Designing an antibody against a bacterial multi-ubiquitin domain

How does an antibody hold a surface that is partly charged and partly greasy? On this bacterial multi-ubiquitin domain-containing protein, aspartates sit among aromatic and aliphatic side chains and exposed backbone. Polar groups give up water when covered, so a binder must offer them new partners while also fitting the nonpolar patches.

The target sequence: MEREKDQQHDDHGKENVTITIDDNPWTVHRGHHTVAELKTLAGVPLAYDLDRVIDGKFEPLPDDGGVTIKGGEIFISHVKDGSSS

The starting antibody Fv: VH: DVQLQESGPSLVKPSQTLSLTCSVTGDSIAFREWSWIRKFPGNRLEYMGYVDFRGGAVYNPSLKSRISITRDTSKNQYYLDLNSVTTEDTATYYCANDYRDYWGQGTLVTVSA VL: DIVLTQSPATLSVTPGNSVSLSCRASQSVENALHWYQQKSHESPRLLIKAAGRRMSGIPSRFSGSGSGTDFTLSINSVETEDFGMYFCQQKYGAIRTFGGGTKLEIK

Backbone model:
């Protein structure tokens, strides 16, 4: 009897999903990420703010906070308030 | 299918204000950062500044007393005004969203008496 | 102001050979260092983001490395379409700056 030769790659509850940071796609594992990790992934300076974009609204994320990633999240970075223009 | 197009004069006299418009189609300028970048003869690039998603602007300090970058989200356009130009301002001017590698074709502006 | 110093200013190479282009920052920019190519009569084109992330559609012969102050763009087996200007850009400071560029030309 021949069984199909499945090569199951168990991710042990961590699947990879795609998010968008500053208009570029990034592949990350599903689940919790710190805001600092997301910045470093995308080449965003740690001193910048990171906002989550939901329905065209910008929701700031605390610098020492985190985000639970489910896939499809959109983020934008920017300099902090108080920058000279 | 995002397009940026610079428009404005190709010749400006010294001491006048250089005014350019960037028209954007295929994306909203209310989101992201939208930049002006210029290329001098001799192939040097200068980042002039940008307008951010909140409508604030950040300028190159070397230009800060002469530059203004503004936007009109209802027209999906953003603008460059550079006051008191000299022949050293002769360059090809690009509008860009350089995070996503969107660039206009560039417009040559010559400052000459 | 964050100054980016690119070297060499001009690099002459025979197609098929490999090259490395240097960008040094006057202060740490973390990994907020990006590489652009500009060919004659074209707008700049983003090659590498975040020091080492190659953009979609960029050939695998291009690679970037480094962090902090010292960064390198490598081109393995240069092709004739690769000749042109190469610029590094930092997006660490409130205002972005470009390096002075390296001209890659045929030997």

Every structure and every effect on binding here is computed, and none is measured. Numbering runs sequentially along each chain rather than by an antibody scheme. Each trial mutates the template, the best design so far.

1. Is heavy-chain R54N/Y99H predicted to improve on the template? No, it is roughly equal. In CDR-H2, N54 gives up arginine's salt bridge to target D81 and only grazes target F58. In CDR-H3, H99 keeps tyrosine's packing on target D22 and adds a backbone hydrogen bond to N24, while heavy-chain N97 bonds to target D23. Gains and losses may cancel, and the starting design remains the template.

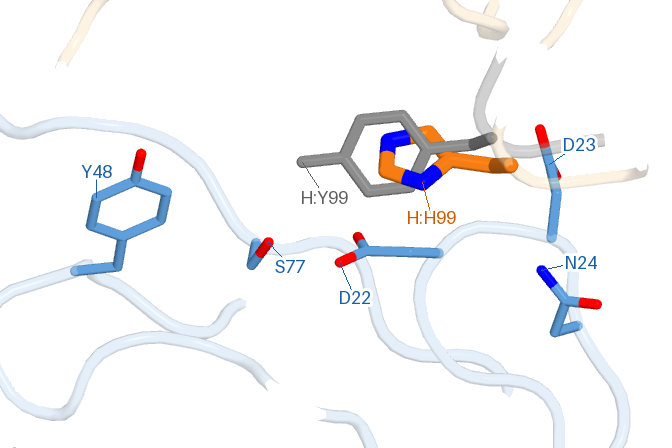
Heavy-chain Y99H beside target D22, D23 and N24, with the old side chain gray, the new one orange and target residues blue. These views use one predicted model apiece and draw its polar contacts as dashes; some don't hold up in repeat predictions, and the text doesn't count them.

2. Should heavy-chain Y99F/R100K with light-chain R53E be considered a downgrade? Yes, a large predicted one, with no reliable pose. In the template, heavy-chain Y99 and R100 rest on target D22 and D23, and light-chain R53 in CDR-L2 lies against target W26. Reversing a positive charge near an acidic target may hurt, but the three mutations cannot be separated.

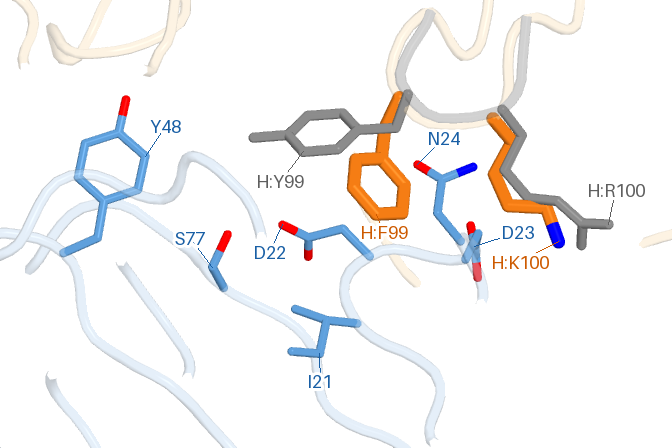
Heavy-chain Y99F/R100K, laid onto the template's pose, near target D22, D23 and N24.

3. Is predicted binding stronger or weaker with heavy-chain E33T and light-chain A32L/R53L? Much weaker, and the antibody finds no dependable placement. Heavy-chain E33 only skims target S77 and H78, whereas light-chain A32, in CDR-L1, fits against target P45. Leucine might crowd that proline, or light-chain L53 might poorly replace arginine against target W26.

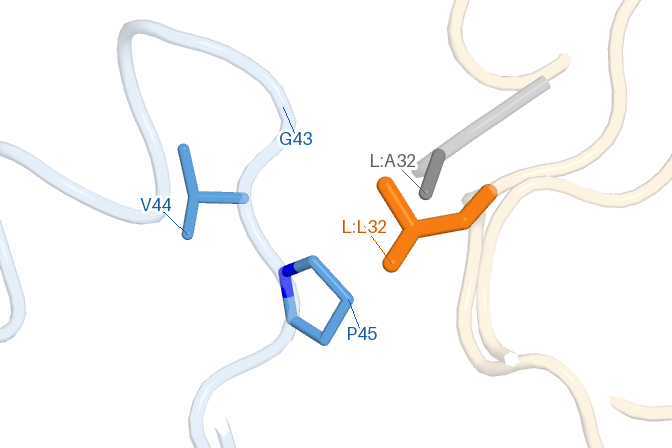
Light-chain A32L beside target G43, V44 and P45.

4. What is the likely effect of light-chain E30K/Y92W? A large predicted loss, leaving the pose uncertain. Light-chain E30 packs on target L46 and hydrogen-bonds to its backbone, while Y92 in CDR-L3 covers target P45 and bonds through its own backbone to Y48. Lysine cannot accept a hydrogen bond as glutamate does, and tryptophan may be too broad.

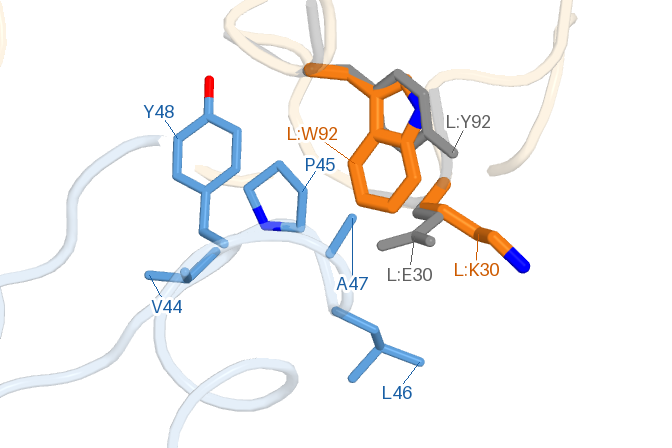
Light-chain E30K/Y92W, laid onto the template's pose, near target P45, L46 and Y48.

5. Is heavy-chain N97F with light-chain G93T likely to make the binder stickier? No, predicted binding is about unchanged. Heavy-chain F97 leans on target D23, which asparagine hardly reached. Light-chain T93 loses glycine's backbone hydrogen bond to target Y48, but light-chain R96 gains a bond to that tyrosine. This looks like an even exchange, and neither mutation is kept.

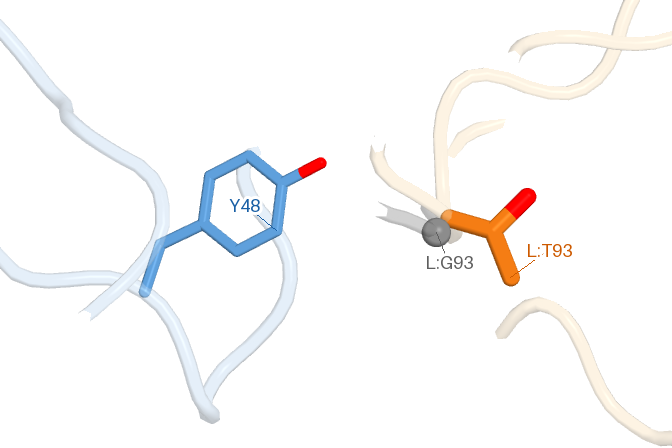
Light-chain G93T beside target Y48.

6. Does light-chain E30Y/R96Y come out ahead in the prediction? No, it is a long step backward, with no trustworthy pose. Bulky, neutral rings replace both the glutamate that bonds to the backbone of target L46 and the arginine that brushes target Y48. Both substitutions of light-chain E30 have accompanied large losses, though each with a second mutation.

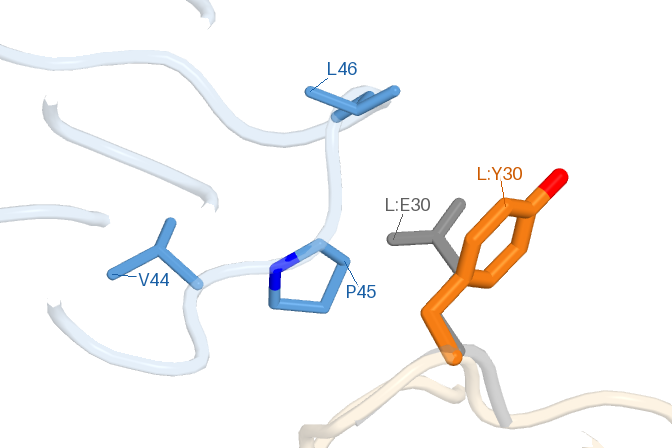
Light-chain E30Y, laid onto the template's pose, near target V44, P45 and L46.

7. Is heavy-chain R32K/G55R/Y99R a predicted downgrade? No, an upgrade, and it becomes the template. R99 keeps tyrosine's packing on target D22 and adds a salt bridge to it, a backbone hydrogen bond to N24 and a bond to the backbone of S77. Heavy-chain R55 packs on and bonds to target H78, where glycine offered nothing, and heavy-chain R54 gains a salt bridge to target D51. These long, positive side chains plausibly outweigh the bridge to target D23 that heavy-chain K32 loses.

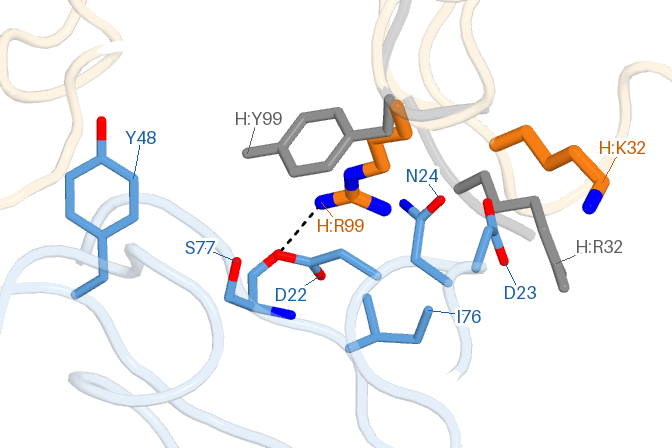
Heavy-chain R32K/Y99R near target D22, D23, N24 and S77.

8. Stronger or weaker for heavy-chain A30R/D52N with light-chain K91Y? Weaker, by prediction. Neither heavy-chain position holds the target before or after. Light-chain Y91, in CDR-L3, keeps lysine's backbone bond to target Y48, packs on P45 and bonds to the backbone of G43. However, the pose shifts, pulling heavy-chain R55 off target H78 and costing heavy-chain R99 its packing on target D22, perhaps more than the tyrosine repays.

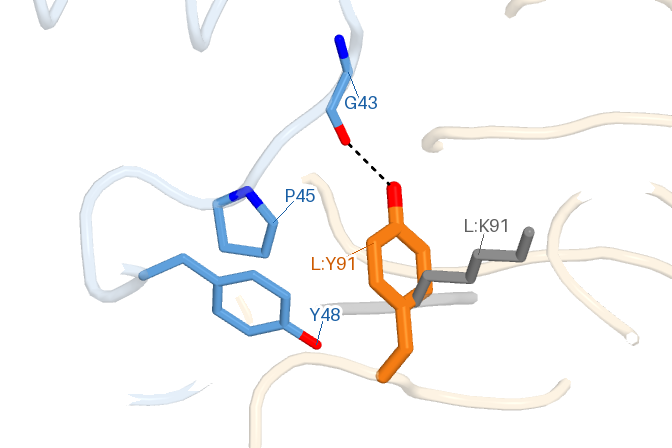
Light-chain K91Y beside target G43, P45 and Y48.

9. What should we expect from heavy-chain A57M/R99D with light-chain G93N? A large predicted loss in binding. Heavy-chain D99 gives up arginine's network and puts a negative charge beside target D22, making repulsion the likeliest cause. The pose moves, light-chain N93 loses the backbone bond to target Y48, and heavy-chain M57, like alanine, makes no lasting contact.

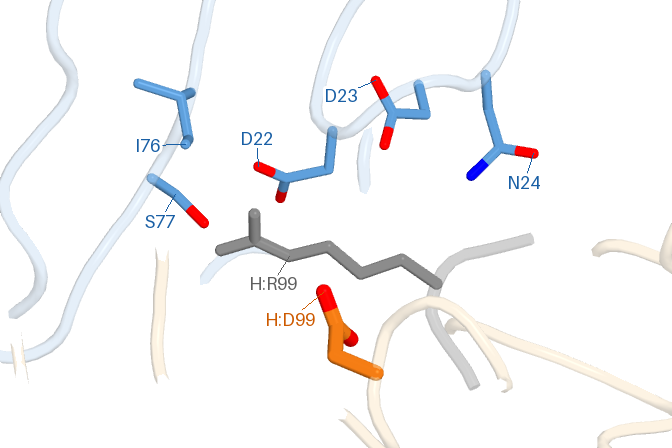
Heavy-chain R99D near target D22, D23, N24 and S77.

10. Would heavy-chain F31W with light-chain N31Y/K91Y hold on more tightly? No, the predicted hold is looser. In CDR-H1, W31 packs on target F58 and I76, whereas this template's phenylalanine has no steady contact. Light-chain Y91 again reaches target G43 and P45. But light-chain Y31 loses asparagine's bond to the backbone of target T40, and heavy-chain R55 leaves target H78 as the pose shifts. The added rings apparently do not compensate.

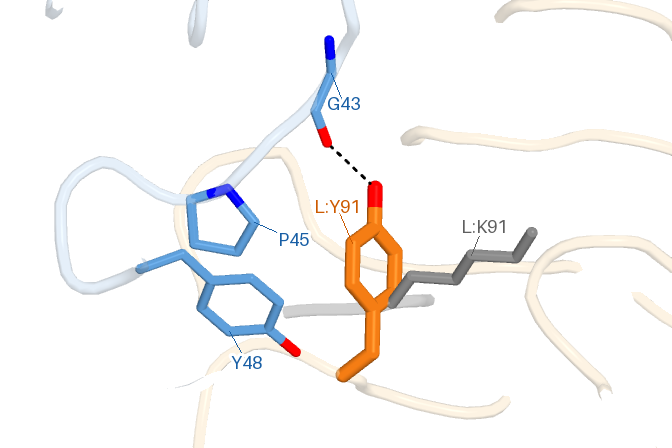
Light-chain K91Y with target G43, P45 and Y48.

11. Is heavy-chain D52N with light-chain K91Y predicted to beat the template? No, it is a step backward. Heavy-chain N52 just grazes target H78, and light-chain Y91 repeats its contacts. In the shifted pose, heavy-chain R99 loses its bond to target N24 and light-chain N31 its bond to target T40. The pair falls short even without heavy-chain A30R from trial 8.

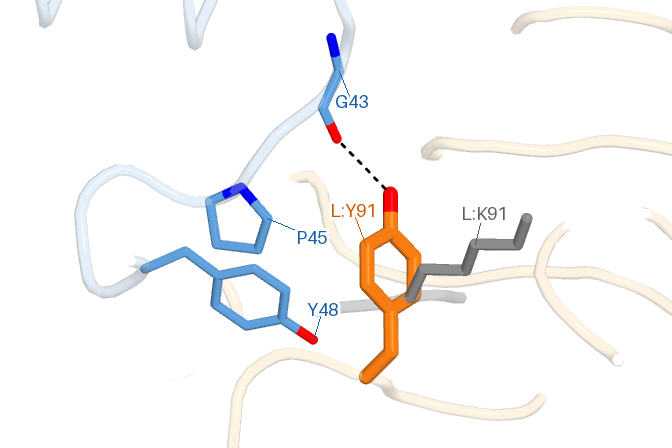
Light-chain K91Y near target G43, P45 and Y48.

12. Should heavy-chain D52N/D98I with light-chain K91Y count as a downgrade? No, it is a predicted upgrade, and all three mutations carry forward. Only heavy-chain D98I separates this from trial 11, so it makes the difference in this background. Yet neither residue at that CDR-H3 position holds the target. Removing a negative charge may ease repulsion or reshape the loop. The pose shifts, settling heavy-chain F31 on target V53 and G56 and freeing light-chain E30 from target L46, while light-chain Y91 again engages target G43, P45 and Y48.

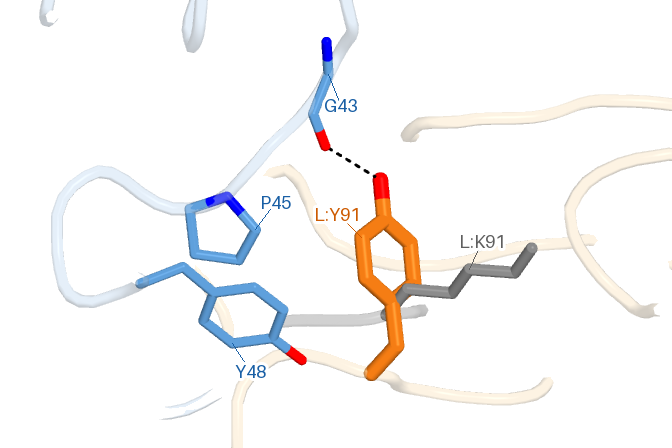
Light-chain K91Y alongside target G43, P45 and Y48.

13. Which way does heavy-chain F31W/R99F move predicted binding? Toward weaker. W31 covers the same target residues as phenylalanine, V53, G56 and F58. Heavy-chain F99 still packs on target D22 and keeps the backbone bond to N24, but loses the salt bridge and both bonds to S77. A plain ring seems to fill the space without supplying the polar partners.

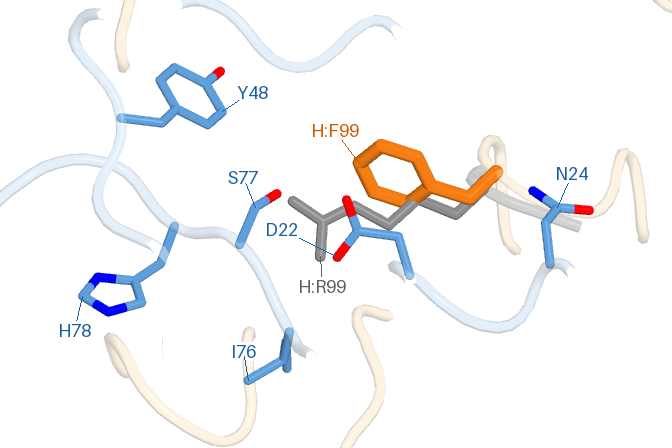
Heavy-chain R99F near target D22, N24 and S77.

14. What is the likely result of heavy-chain F31H/Y50F with light-chain Y91F? A large predicted loss, with no settled pose. Histidine brings polarity to the patch at target V53 and F58, and heavy-chain Y50, which skims target V79, loses its hydroxyl. So does light-chain Y91, whose hydroxyl presumably bonds to the backbone of target G43. Any of these could be responsible.

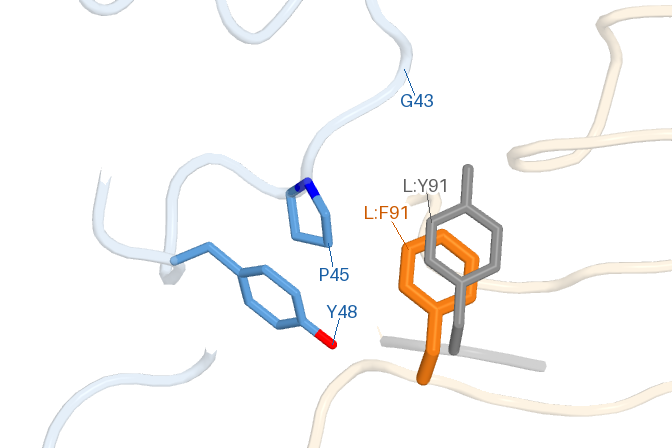
Light-chain Y91F beside target G43, P45 and Y48.

15. Is light-chain N31L/I95Y likely to make the binder stickier? Yes, predicted binding improves, and this becomes the template. Neither position, in CDR-L1 and CDR-L3 respectively, steadily touches the target before or after, so the effect seems indirect. The gains appear in CDR-H2, where heavy-chain N52 and R55 bond to the backbones of target S77 and K80, and heavy-chain R54 forms a salt bridge with target D81.

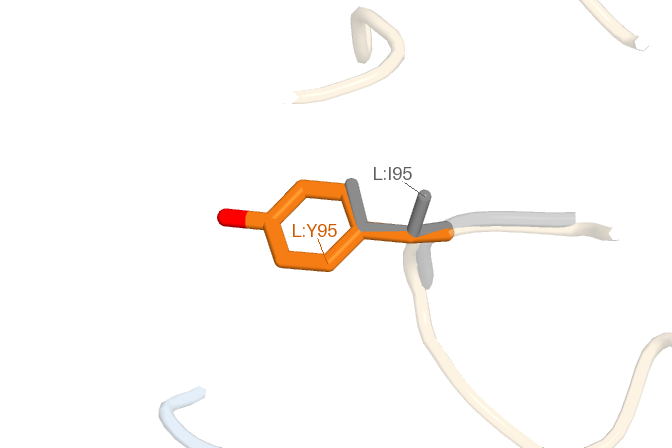
Light-chain I95Y, with no target residue close enough to be drawn.

16. Is heavy-chain N52D/R55G with light-chain M55E a predicted improvement? No, a step backward. Heavy-chain D52 loses the bond to target S77. Heavy-chain G55 abandons arginine's packing on target H78, V79 and D81, its bond to K80 and its salt bridge to D81. Heavy-chain R54 also releases target D51. Light-chain position 55 stays out of contact, but all three mutations make the binder more negative, which probably suits this acidic site poorly.

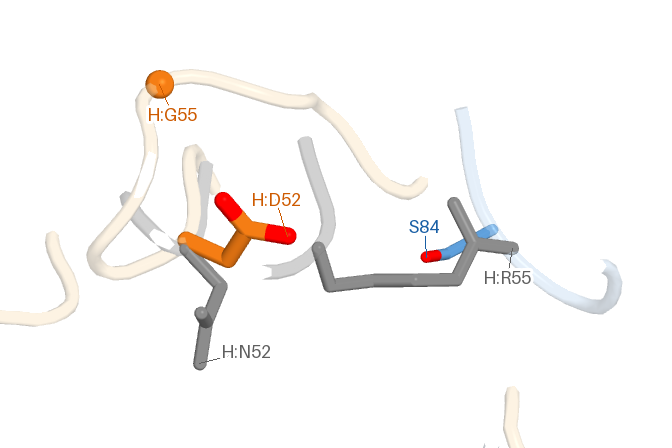
Heavy-chain N52D/R55G, with the old binder laid onto the new pose, near target S84.

17. Is heavy-chain N52V with light-chain R96Y expected to be a downgrade? Yes, a severe one, with no credible pose. Valine's side chain cannot reproduce asparagine's bond to the backbone of target S77, and light-chain R96 now bonds to target Y48. Light-chain R96Y also figures in the large loss of trial 6, which makes it suspect, though it is never tested alone.

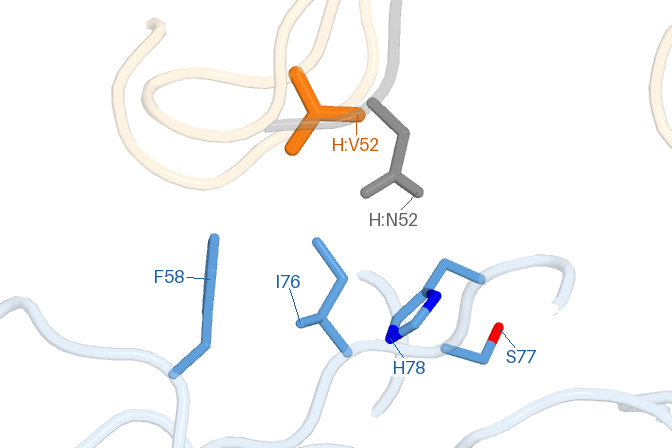
Heavy-chain N52V near target F58, I76, S77 and H78.

18. Stronger or weaker for heavy-chain K32R/R99Q with light-chain A94K? Much weaker, by prediction. Heavy-chain R32 packs on and forms a salt bridge with target D23, as lysine does in this template, and light-chain K94 packs on target V79 like alanine. Heavy-chain Q99, however, keeps only the packing on target D22, and heavy-chain F31 slips off target V53 and G56. Losing arginine's charge and reach is the likeliest cause.

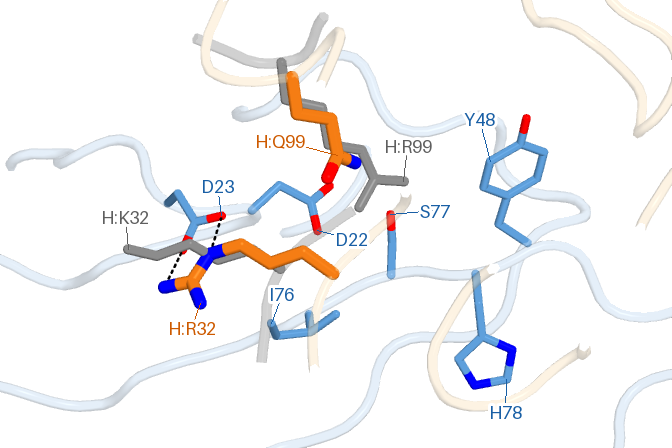
Heavy-chain K32R/R99Q near target D22, D23 and S77.

The best design overall comes from trial 15, carrying heavy-chain R32K/D52N/G55R/D98I/Y99R and light-chain N31L/K91Y/I95Y. It is predicted to bind far better than the start, with a confidently modelled interface.

Its sequence: VH: DVQLQESGPSLVKPSQTLSLTCSVTGDSIAFKEWSWIRKFPGNRLEYMGYVNFRRGAVYNPSLKSRISITRDTSKNQYYLDLNSVTTEDTATYYCANIRRDYWGQGTLVTVSA VL: DIVLTQSPATLSVTPGNSVSLSCRASQSVELALHWYQQKSHESPRLLIKAAGRRMSGIPSRFSGSGSGTDFTLSINSVETEDFGMYFCQQYYGAYRTFGGGTKLEIK

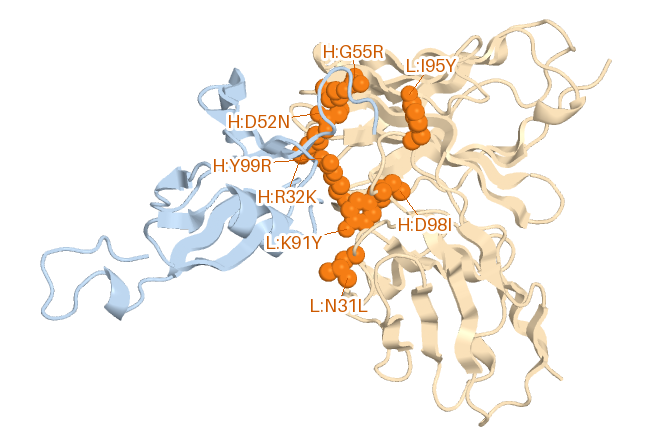
The whole final complex, with the target pale blue, the binder pale orange and side chains that differ from the start as orange spheres.

What, then, does this target want? The predictions favor long, positive side chains facing its aspartates: heavy-chain R99 at target D22 and S77, heavy-chain K32 and R100 at target D23, and heavy-chain R54 and R55 at target D51, H78 and D81. They favor heavy-chain F31 on the patch at target V53 and F58, and light-chain Y91 and Y92 over target P45. Hydrogen bonds from heavy-chain N52 to target S77 and light-chain R96 to target Y48 add polar support.

The predictions also favor isoleucine over aspartate at heavy-chain 98 and the light-chain L31/Y95 pair, although none holds the target directly. They argue against added negative charge, replacing heavy-chain R99, tyrosine at light-chain 96, and extra bulk that displaces existing polar contacts. Because the mutations come in groups, most of these single-position preferences remain inferences.